Biochemist: The target is an Enterococcus protein with a MerR-type helix-turn-helix domain, and the design is a 70-residue minibinder.

Target: MYKISEVSKMIGFSVPTLRYYEELGISAPAKNKSGYREYSEADVEWLRFIHRLKHTGMDLESIKKYSQLRSQGDQTIEKRMKLLATQRNRLLTEKRKIEQHLTFLEEKQKTYKEMLADRDR

Starting binder: GNKSMTIKQMTDFLRKEPEPDFLVGLLRRFRAARGLDIDKDLDVVLSISELDKFLSFADEMFAKKDAAEQ

The two are predicted to dock like this:
């Protein structure tokens, strides 16, 4: 069992982020006898997965919906796959834009390398 | 449910932290770039998207602060 401050350091979510995720229903840690949050190892692994989803650029409304669907069980697997696919497609679009920028720069460098070779003849 | 918050609600939420002045200061910086004054615009609603952006900003600032103190 882990305290909220330990989970924050382990995963990289701030304590206010973890508290807000609890209000959204993304996480639901138990509380100890004193009323403090206790995160199980399963809670930590779930939040590691959420942290990875967030860093793909998935928006919080989609992460919240994913979490809600997961809590409903295996009948929602297809809906969860659609949320992941939507984010994957956004990343593929950004990848194509980056590749176009790299191609532009590479072509310009080729041009300058040719100009330098001609200049230095 | 949508968990949007007013600026007042977000400020109260942050004030539950051990060092709330740092976090409220981050909220001021974050909202000042958008022309809002967190002391005067208490009823302005922050969307879930705006809250996500602020909390991501705070996560980054905490990570940088921890690295600088090591």
């Amino acid at each position: 069992m882990y305290k909220i401050s330990e989970v924050s350091k382990m995963i990289g979510f701030s304590v206010p982020t973890l508290r807000y995720y609890e209000e959204l229903g993304i996480s639901a840690p138990a509380k100890n006898k004193s009323g403090y949050r206790e995160y199980s190892e399963a809670d930590v692994e779930w939040l590691r997965f959420i942290h990875r989803l967030k860093h793909t650029g998935m928006d919080l409304e989609s992460i919240k919906k994913y979490s809600q669907l997961r809590s409903q069980g295996d009948q929602t697997i297809e809906k969860r796959m659609k949320l992941l696919a939507t984010q994957r497609n956004r990343l593929l679009t950004e990848k194509r834009k980056i590749e176009q920028h790299l191609t532009f720069l590479e072509e310009k460098q080729k041009t300058y390398k040719e100009m330098l070779a001609d200049r230095d003849r | 449910g949508n968990k949007s918050m007013t600026i007042k609600q977000m400020t109260d939420f942050l004030r539950k932290e051990p060092e709330p002045d740092f976090l409220v200061g981050l909220l001021r910086r974050f909202r000042a770039a958008r022309g809002l004054d967190i002391d005067k615009d208490l009823d302005v609603v922050l969307s879930i998207s705006e809250l996500d952006k602020f909390l991501s900003f705070a996560d980054e600032m905490f990570a940088k602060k921890d690295a600088a103190e090591q």

Where do they meet?

Structural biologist: The site runs from the target's F13 and S14 loop along the helix bearing P16, T17, R19 and Y20, and across to K54, L60 and K64. Every structure and binding effect here is computed, not measured.

Biochemist: With the starting binder as the baseline, does D59Y cost us any binding?

Structural biologist: Yes, the predicted loss is large. D59, in binder helix 3, lies against target F13 and hydrogen-bonds to T17 and to both the backbone and side chain of S14. Tyrosine probably cannot replace that compact carboxylate, though the mutant has no reliable pose to inspect.

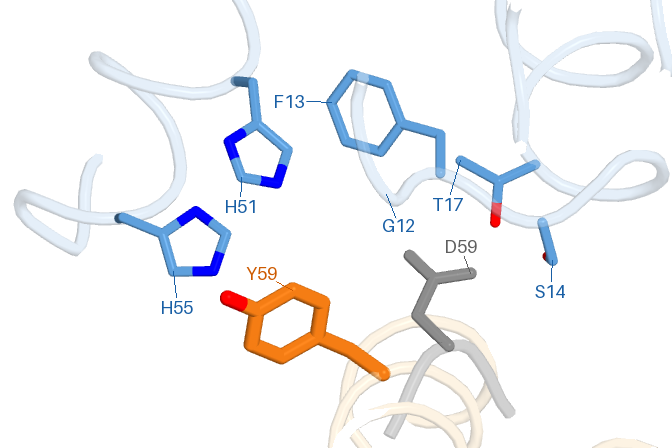
D59Y laid onto the earlier pose, with the old side chain gray, the new one orange, and target residues including F13, S14 and T17 blue. The close-ups each come from a single predicted structure, whose polar contacts are dashed; the text follows the consensus of the predictions, so the two can differ.

Biochemist: Does the binder's F13V mutant bind more tightly than the baseline?

Structural biologist: No, predicted binding is weaker. This helix 1 phenylalanine touches target P16, R19, Y20 and E23, and its backbone hydrogen-bonds to R19. The mutant cannot be placed with confidence, so the cause is uncertain.

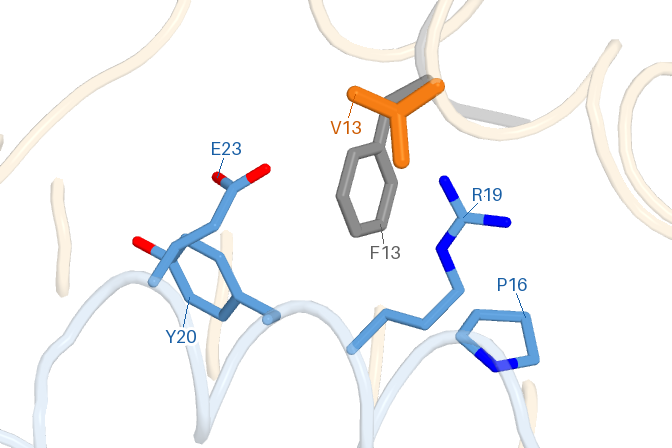
Binder F13V with target P16, R19, Y20 and E23.

Biochemist: In short, what is the expected effect of F13I?

Structural biologist: It is expected to diminish binding, again with no trustworthy pose. Isoleucine and valine both branch at the beta carbon, which may suit this helical position poorly.

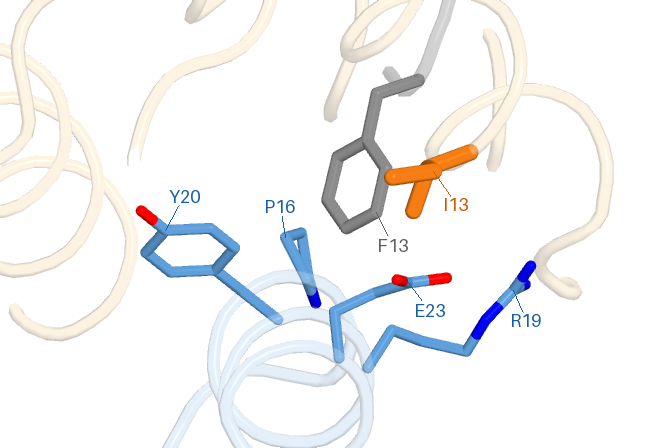
Binder F13I with target P16, R19, Y20 and E23.

Biochemist: Is the binder improved by E17Q/L51I?

Structural biologist: The prediction says so, by a wide margin, and this becomes the baseline. In the binder's loop, Q17 keeps contact with target P16 but gives up the salt bridge to R19. In helix 3, I51 rests on target Y20 as leucine did. Binder P18 now reaches target V15, and binder D52 hydrogen-bonds to Y21. Target R19 also loses its hydrogen bond to binder F13 and its like-charge contact with binder K16. Less repulsion or a better fit at Y20 might help, but neither mutation can be credited alone.

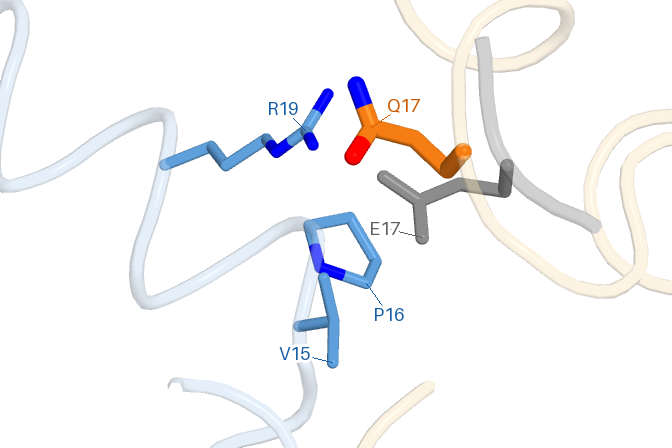
E17Q with target V15, P16 and R19.

Biochemist: Does L23F cost us anything?

Structural biologist: No, it gains predicted binding, and we carry it forward. In helix 2, leucine touches only target P16, whereas phenylalanine spans S14 and P16, so the ring probably covers this patch better. Binder L14 also meets P16 and binder Q17 meets R19, although D52 loses its bond to target Y21 and F62 leaves target S14.

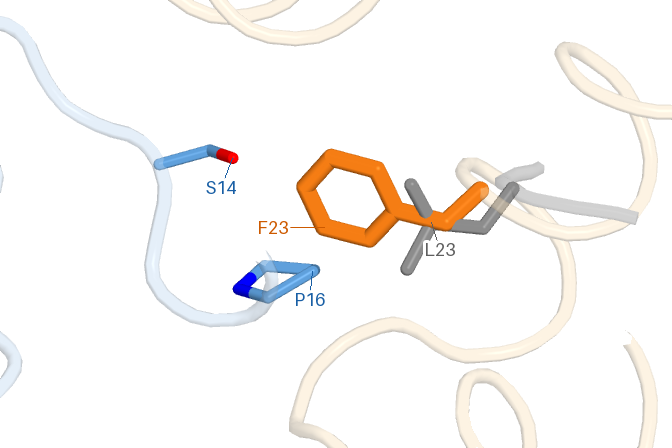
L23F with target S14 and P16.

Biochemist: Does F62D bind more tightly than that baseline?

Structural biologist: Yes, it is modelled to bind more tightly, and it joins the baseline. The helix 3 phenylalanine only grazes target S8, while aspartate sits against S14. A small polar group may suit this serine-lined edge better than an underused ring.

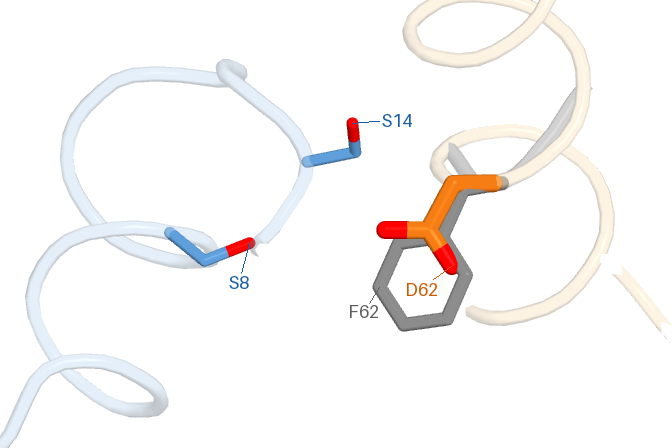
F62D with target S8 and S14.

Biochemist: What should we expect from F13M/F23Y?

Structural biologist: Weaker predicted binding. Binder F13 covers target P16, R19 and Y20, but methionine merely brushes P16. Binder Y23 keeps P16 and loses S14, and the binder's loop lets go of target V15 and R19. Thinner packing is a plausible cause, and either mutation could be responsible.

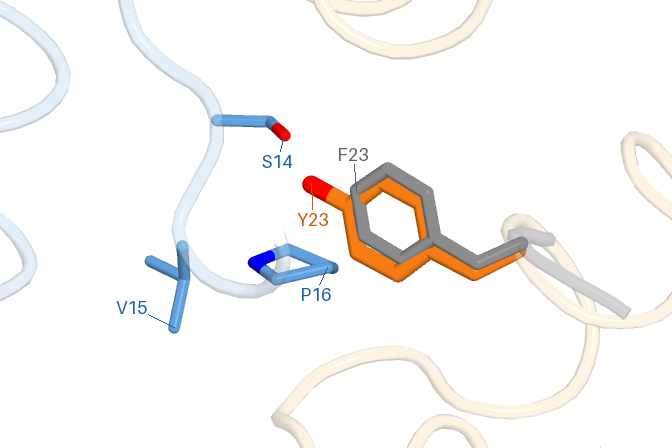
F23Y with target S14, V15 and P16.

Biochemist: Is the binder improved by F13D?

Structural biologist: It appears not; predicted binding is about the same, so the baseline stays. Aspartate gives up the ring's packing and sits near the like charge of target E23. The contacts don't explain this tolerance, but it suggests that this baseline can do without the ring.

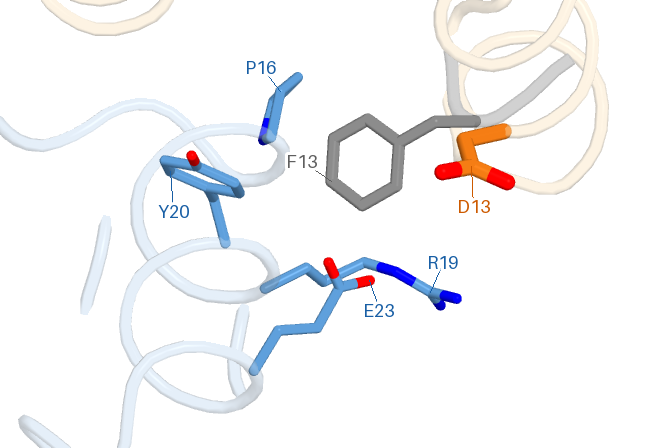
Binder F13D with target P16, R19, Y20 and E23.

Biochemist: Is there a cost to F13M/L55Y?

Structural biologist: Yes, a large predicted one. Binder M13 hardly reaches target Y20, while Y55, in helix 3, touches P16, T17 and Y20 just as leucine does. Hydrogen bonds from binder G1 to target K64 and binder Q17 to target R19 disappear. The bulkier tyrosine may shift the interface, but its effect isn't isolated.

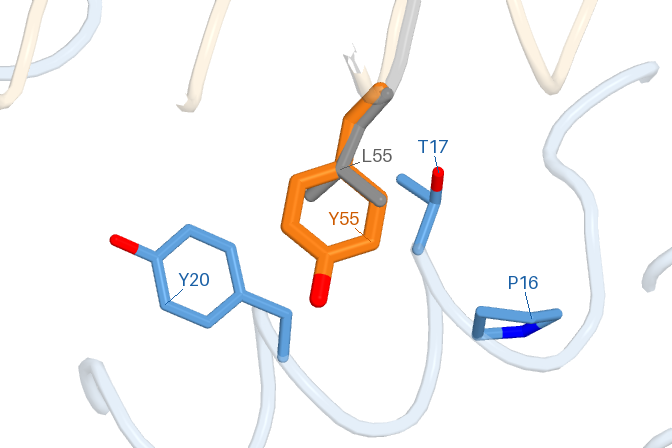
L55Y with target P16, T17 and Y20.

Biochemist: Does D66Q tighten binding?

Structural biologist: No, computed binding is essentially unchanged, and we keep D66. This helix 3 aspartate skims target K9, and glutamine skims S8 and K9. Contacts shuffle at the binder's N-terminus, but position 66 itself looks peripheral.

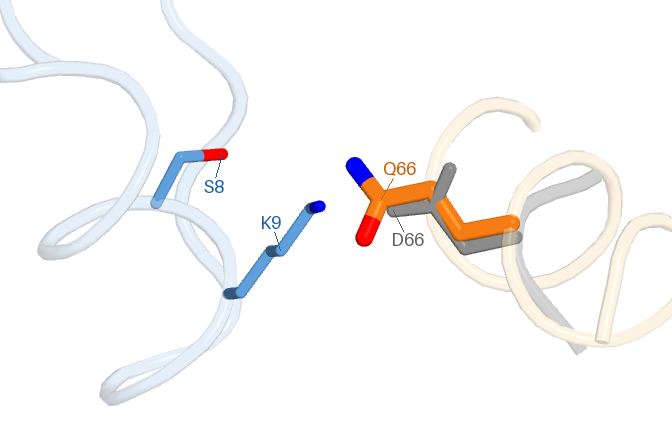
D66Q with target S8 and K9.

Biochemist: Briefly, what is the expected effect of I51E?

Structural biologist: It is expected to reduce binding. Glutamate still lies against target Y20 and even adds a hydrogen bond to it, but binder K3 loses its packing and backbone bond there, and G1 loses target K64. The new bond may not repay those losses and the cost of partly burying a charge.

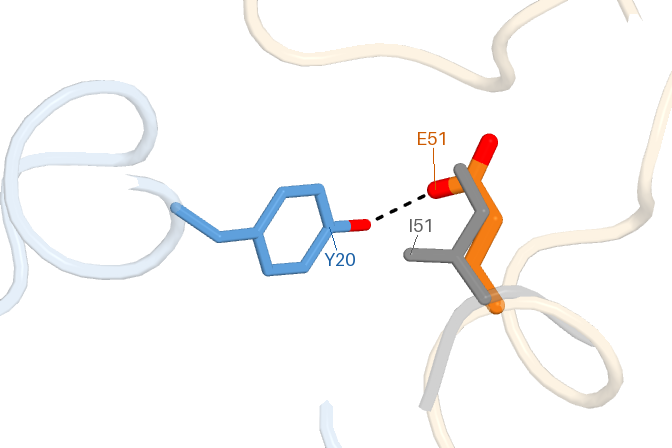
I51E with target Y20.

Biochemist: Is L14N an improvement?

Structural biologist: It appears not; modelled binding worsens. Leucine in helix 1 rests on target P16, which asparagine scarcely reaches. The nonpolar proline ring probably prefers a hydrophobic neighbour.

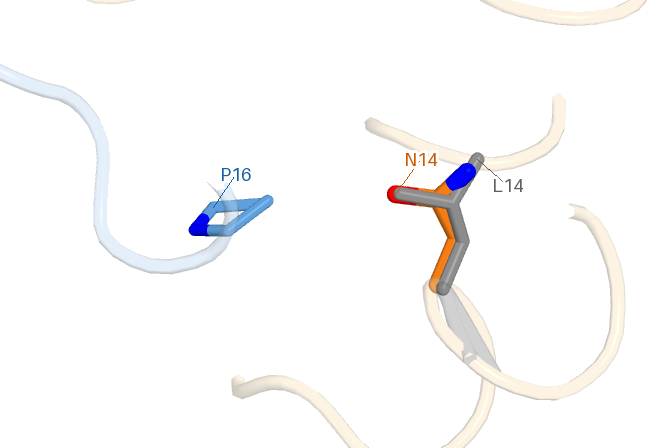
L14N with target P16.

Biochemist: Do we lose anything with D52P?

Structural biologist: Yes, predicted binding falls sharply. Proline keeps the aspartate's contact with target L60 but loses its salt bridge to K54, and the binder's N-terminus loses contacts with target Y20 and K64. Proline also lacks a backbone NH, so it may distort helix 3 as well as remove the charge.

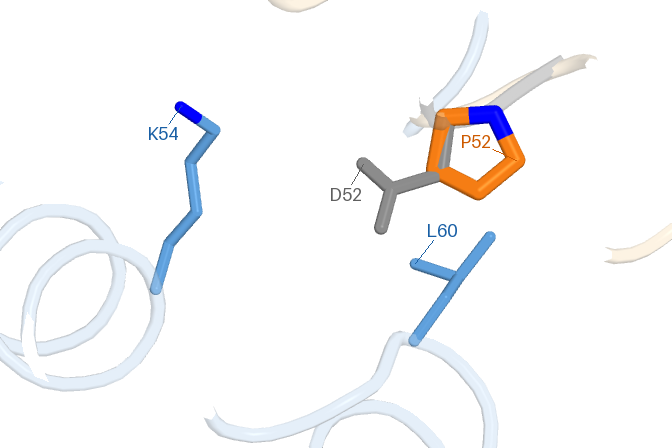
D52P with target K54 and L60.

Biochemist: Does I48N/D59H bind more tightly than the baseline?

Structural biologist: No, it is predicted to be far weaker, and no dependable pose emerges. In the baseline, I48 in helix 3 lies against target L24, L60 and E61, while D59 bonds to S14 and T17. The result echoes D59Y, though making position 48 polar could also contribute.

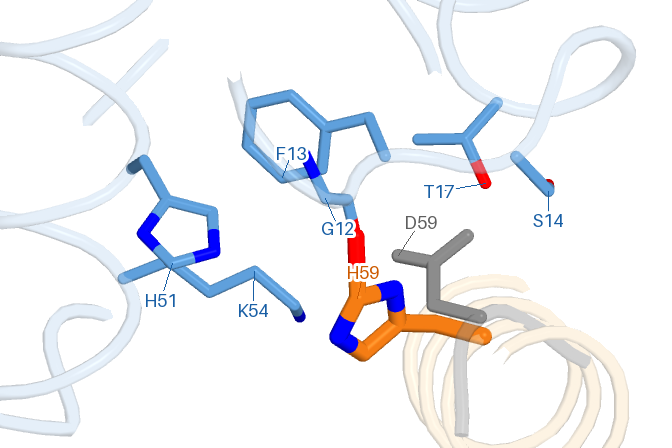
D59H with target residues including F13, S14 and T17.

Biochemist: What is K3M expected to do?

Structural biologist: It is expected to have no real effect, so K3 stays. Either residue in this binder loop touches target Y20, E23 and L24 and makes a backbone hydrogen bond to Y20. The positive charge seems dispensable.

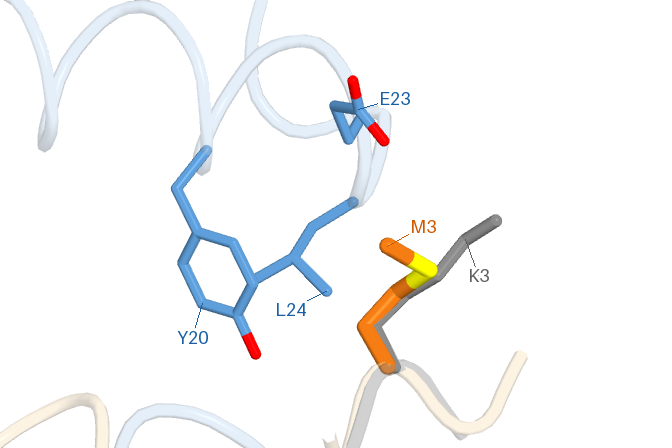
K3M with target Y20, E23 and L24.

Biochemist: Is the binder improved by R31L?

Structural biologist: It appears so in the prediction, and this becomes the baseline. Neither side chain at this helix 2 position has a lasting contact with the target, so the interface offers no explanation. An effect on the binder's own fold is possible.

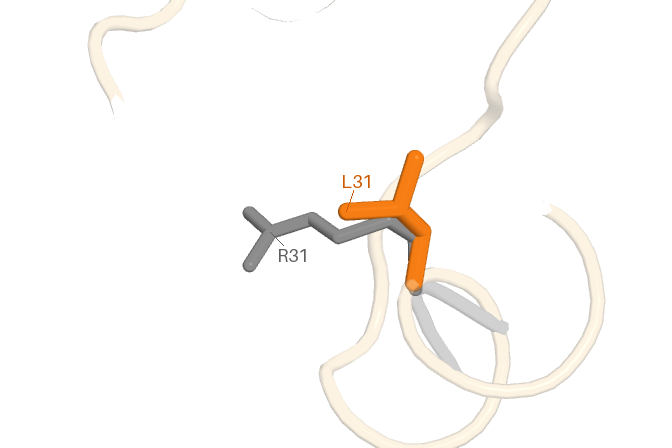
R31L, with no target residue close enough to be drawn.

Biochemist: Does Q17M cost us any binding?

Structural biologist: No cost; predicted binding holds. Methionine keeps the glutamine's contacts with target P16 and R19 and adds V15. That brings no clear benefit, so Q17 remains.

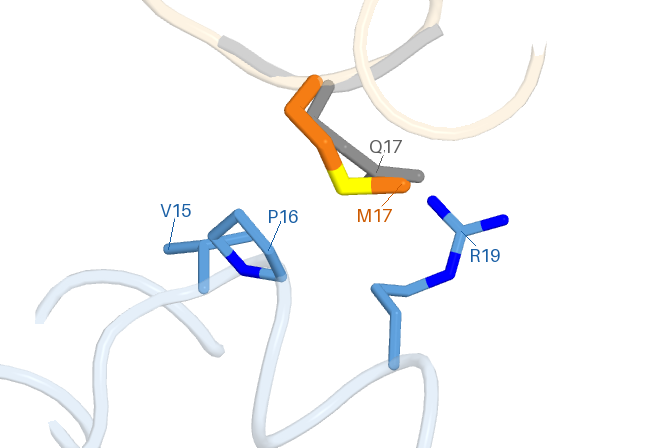
Q17M with target V15, P16 and R19.

Biochemist: Does the Q17L mutant bind more tightly?

Structural biologist: No, modelled binding is much the same, and the baseline stands. Leucine also touches target P16 and R19, while binder P18 loses V15 and binder K3 loses E23. A more hydrophobic residue seems to add little here.

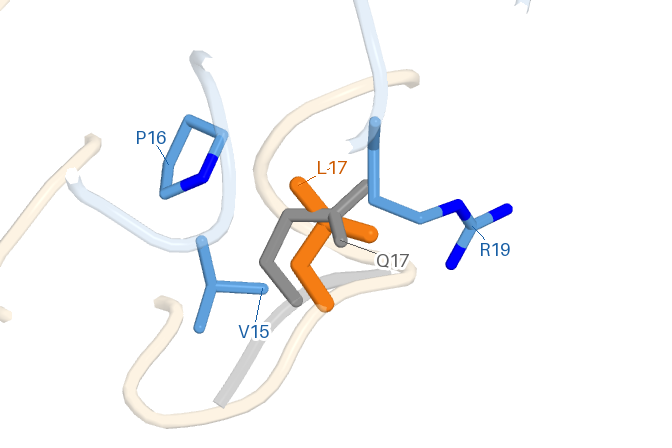
Q17L with target V15, P16 and R19.

Biochemist: What effect should K3S have?

Structural biologist: Essentially none is expected, and it isn't carried forward. Serine loses the lysine's packing against target Y20, E23 and L24 but keeps the backbone hydrogen bond to Y20. As with K3M, the side chain seems to matter little.

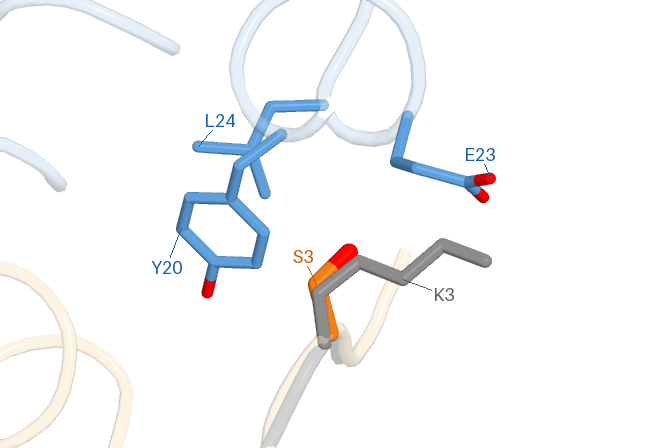
K3S with target Y20, E23 and L24.

Biochemist: Which design comes out best overall?

Structural biologist: The one carrying E17Q/L23F/R31L/L51I/F62D. It is predicted to bind far better than the start, with a confidently modelled interface.

Its sequence: GNKSMTIKQMTDFLRKQPEPDFFVGLLRRFLAARGLDIDKDLDVVLSISEIDKFLSFADEMDAKKDAAEQ

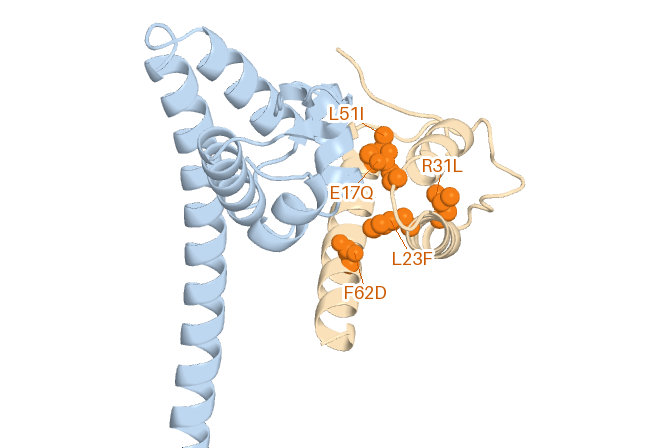
The whole final complex, with the target pale blue, the binder pale orange and the side chains that differ from the start as orange spheres.

Biochemist: So what does this target want from a binder?

Structural biologist: The predictions favor hydrophobic cover over target P16 and Y20, supplied by binder L14, F23, I51 and L55, with I48 against target L60. Around that, they favor aspartates on helix 3: D59 bonding to target S14 and T17, D52 pairing with target K54, and D62 beside target S14. Away from the interface, they prefer leucine to arginine at binder position 31.

Binder positions 3 and 66 tolerate the changes tried, and 17 accepts glutamine, methionine or leucine. Position 13 is less clear, since valine and isoleucine hurt the starting design while aspartate is tolerated in a later one. The predictions argue against a ring at 59, proline at 52, glutamate at 51 and asparagine at 14. Tyrosine at 23 or 55 is also suspect, though only on the evidence of paired mutations.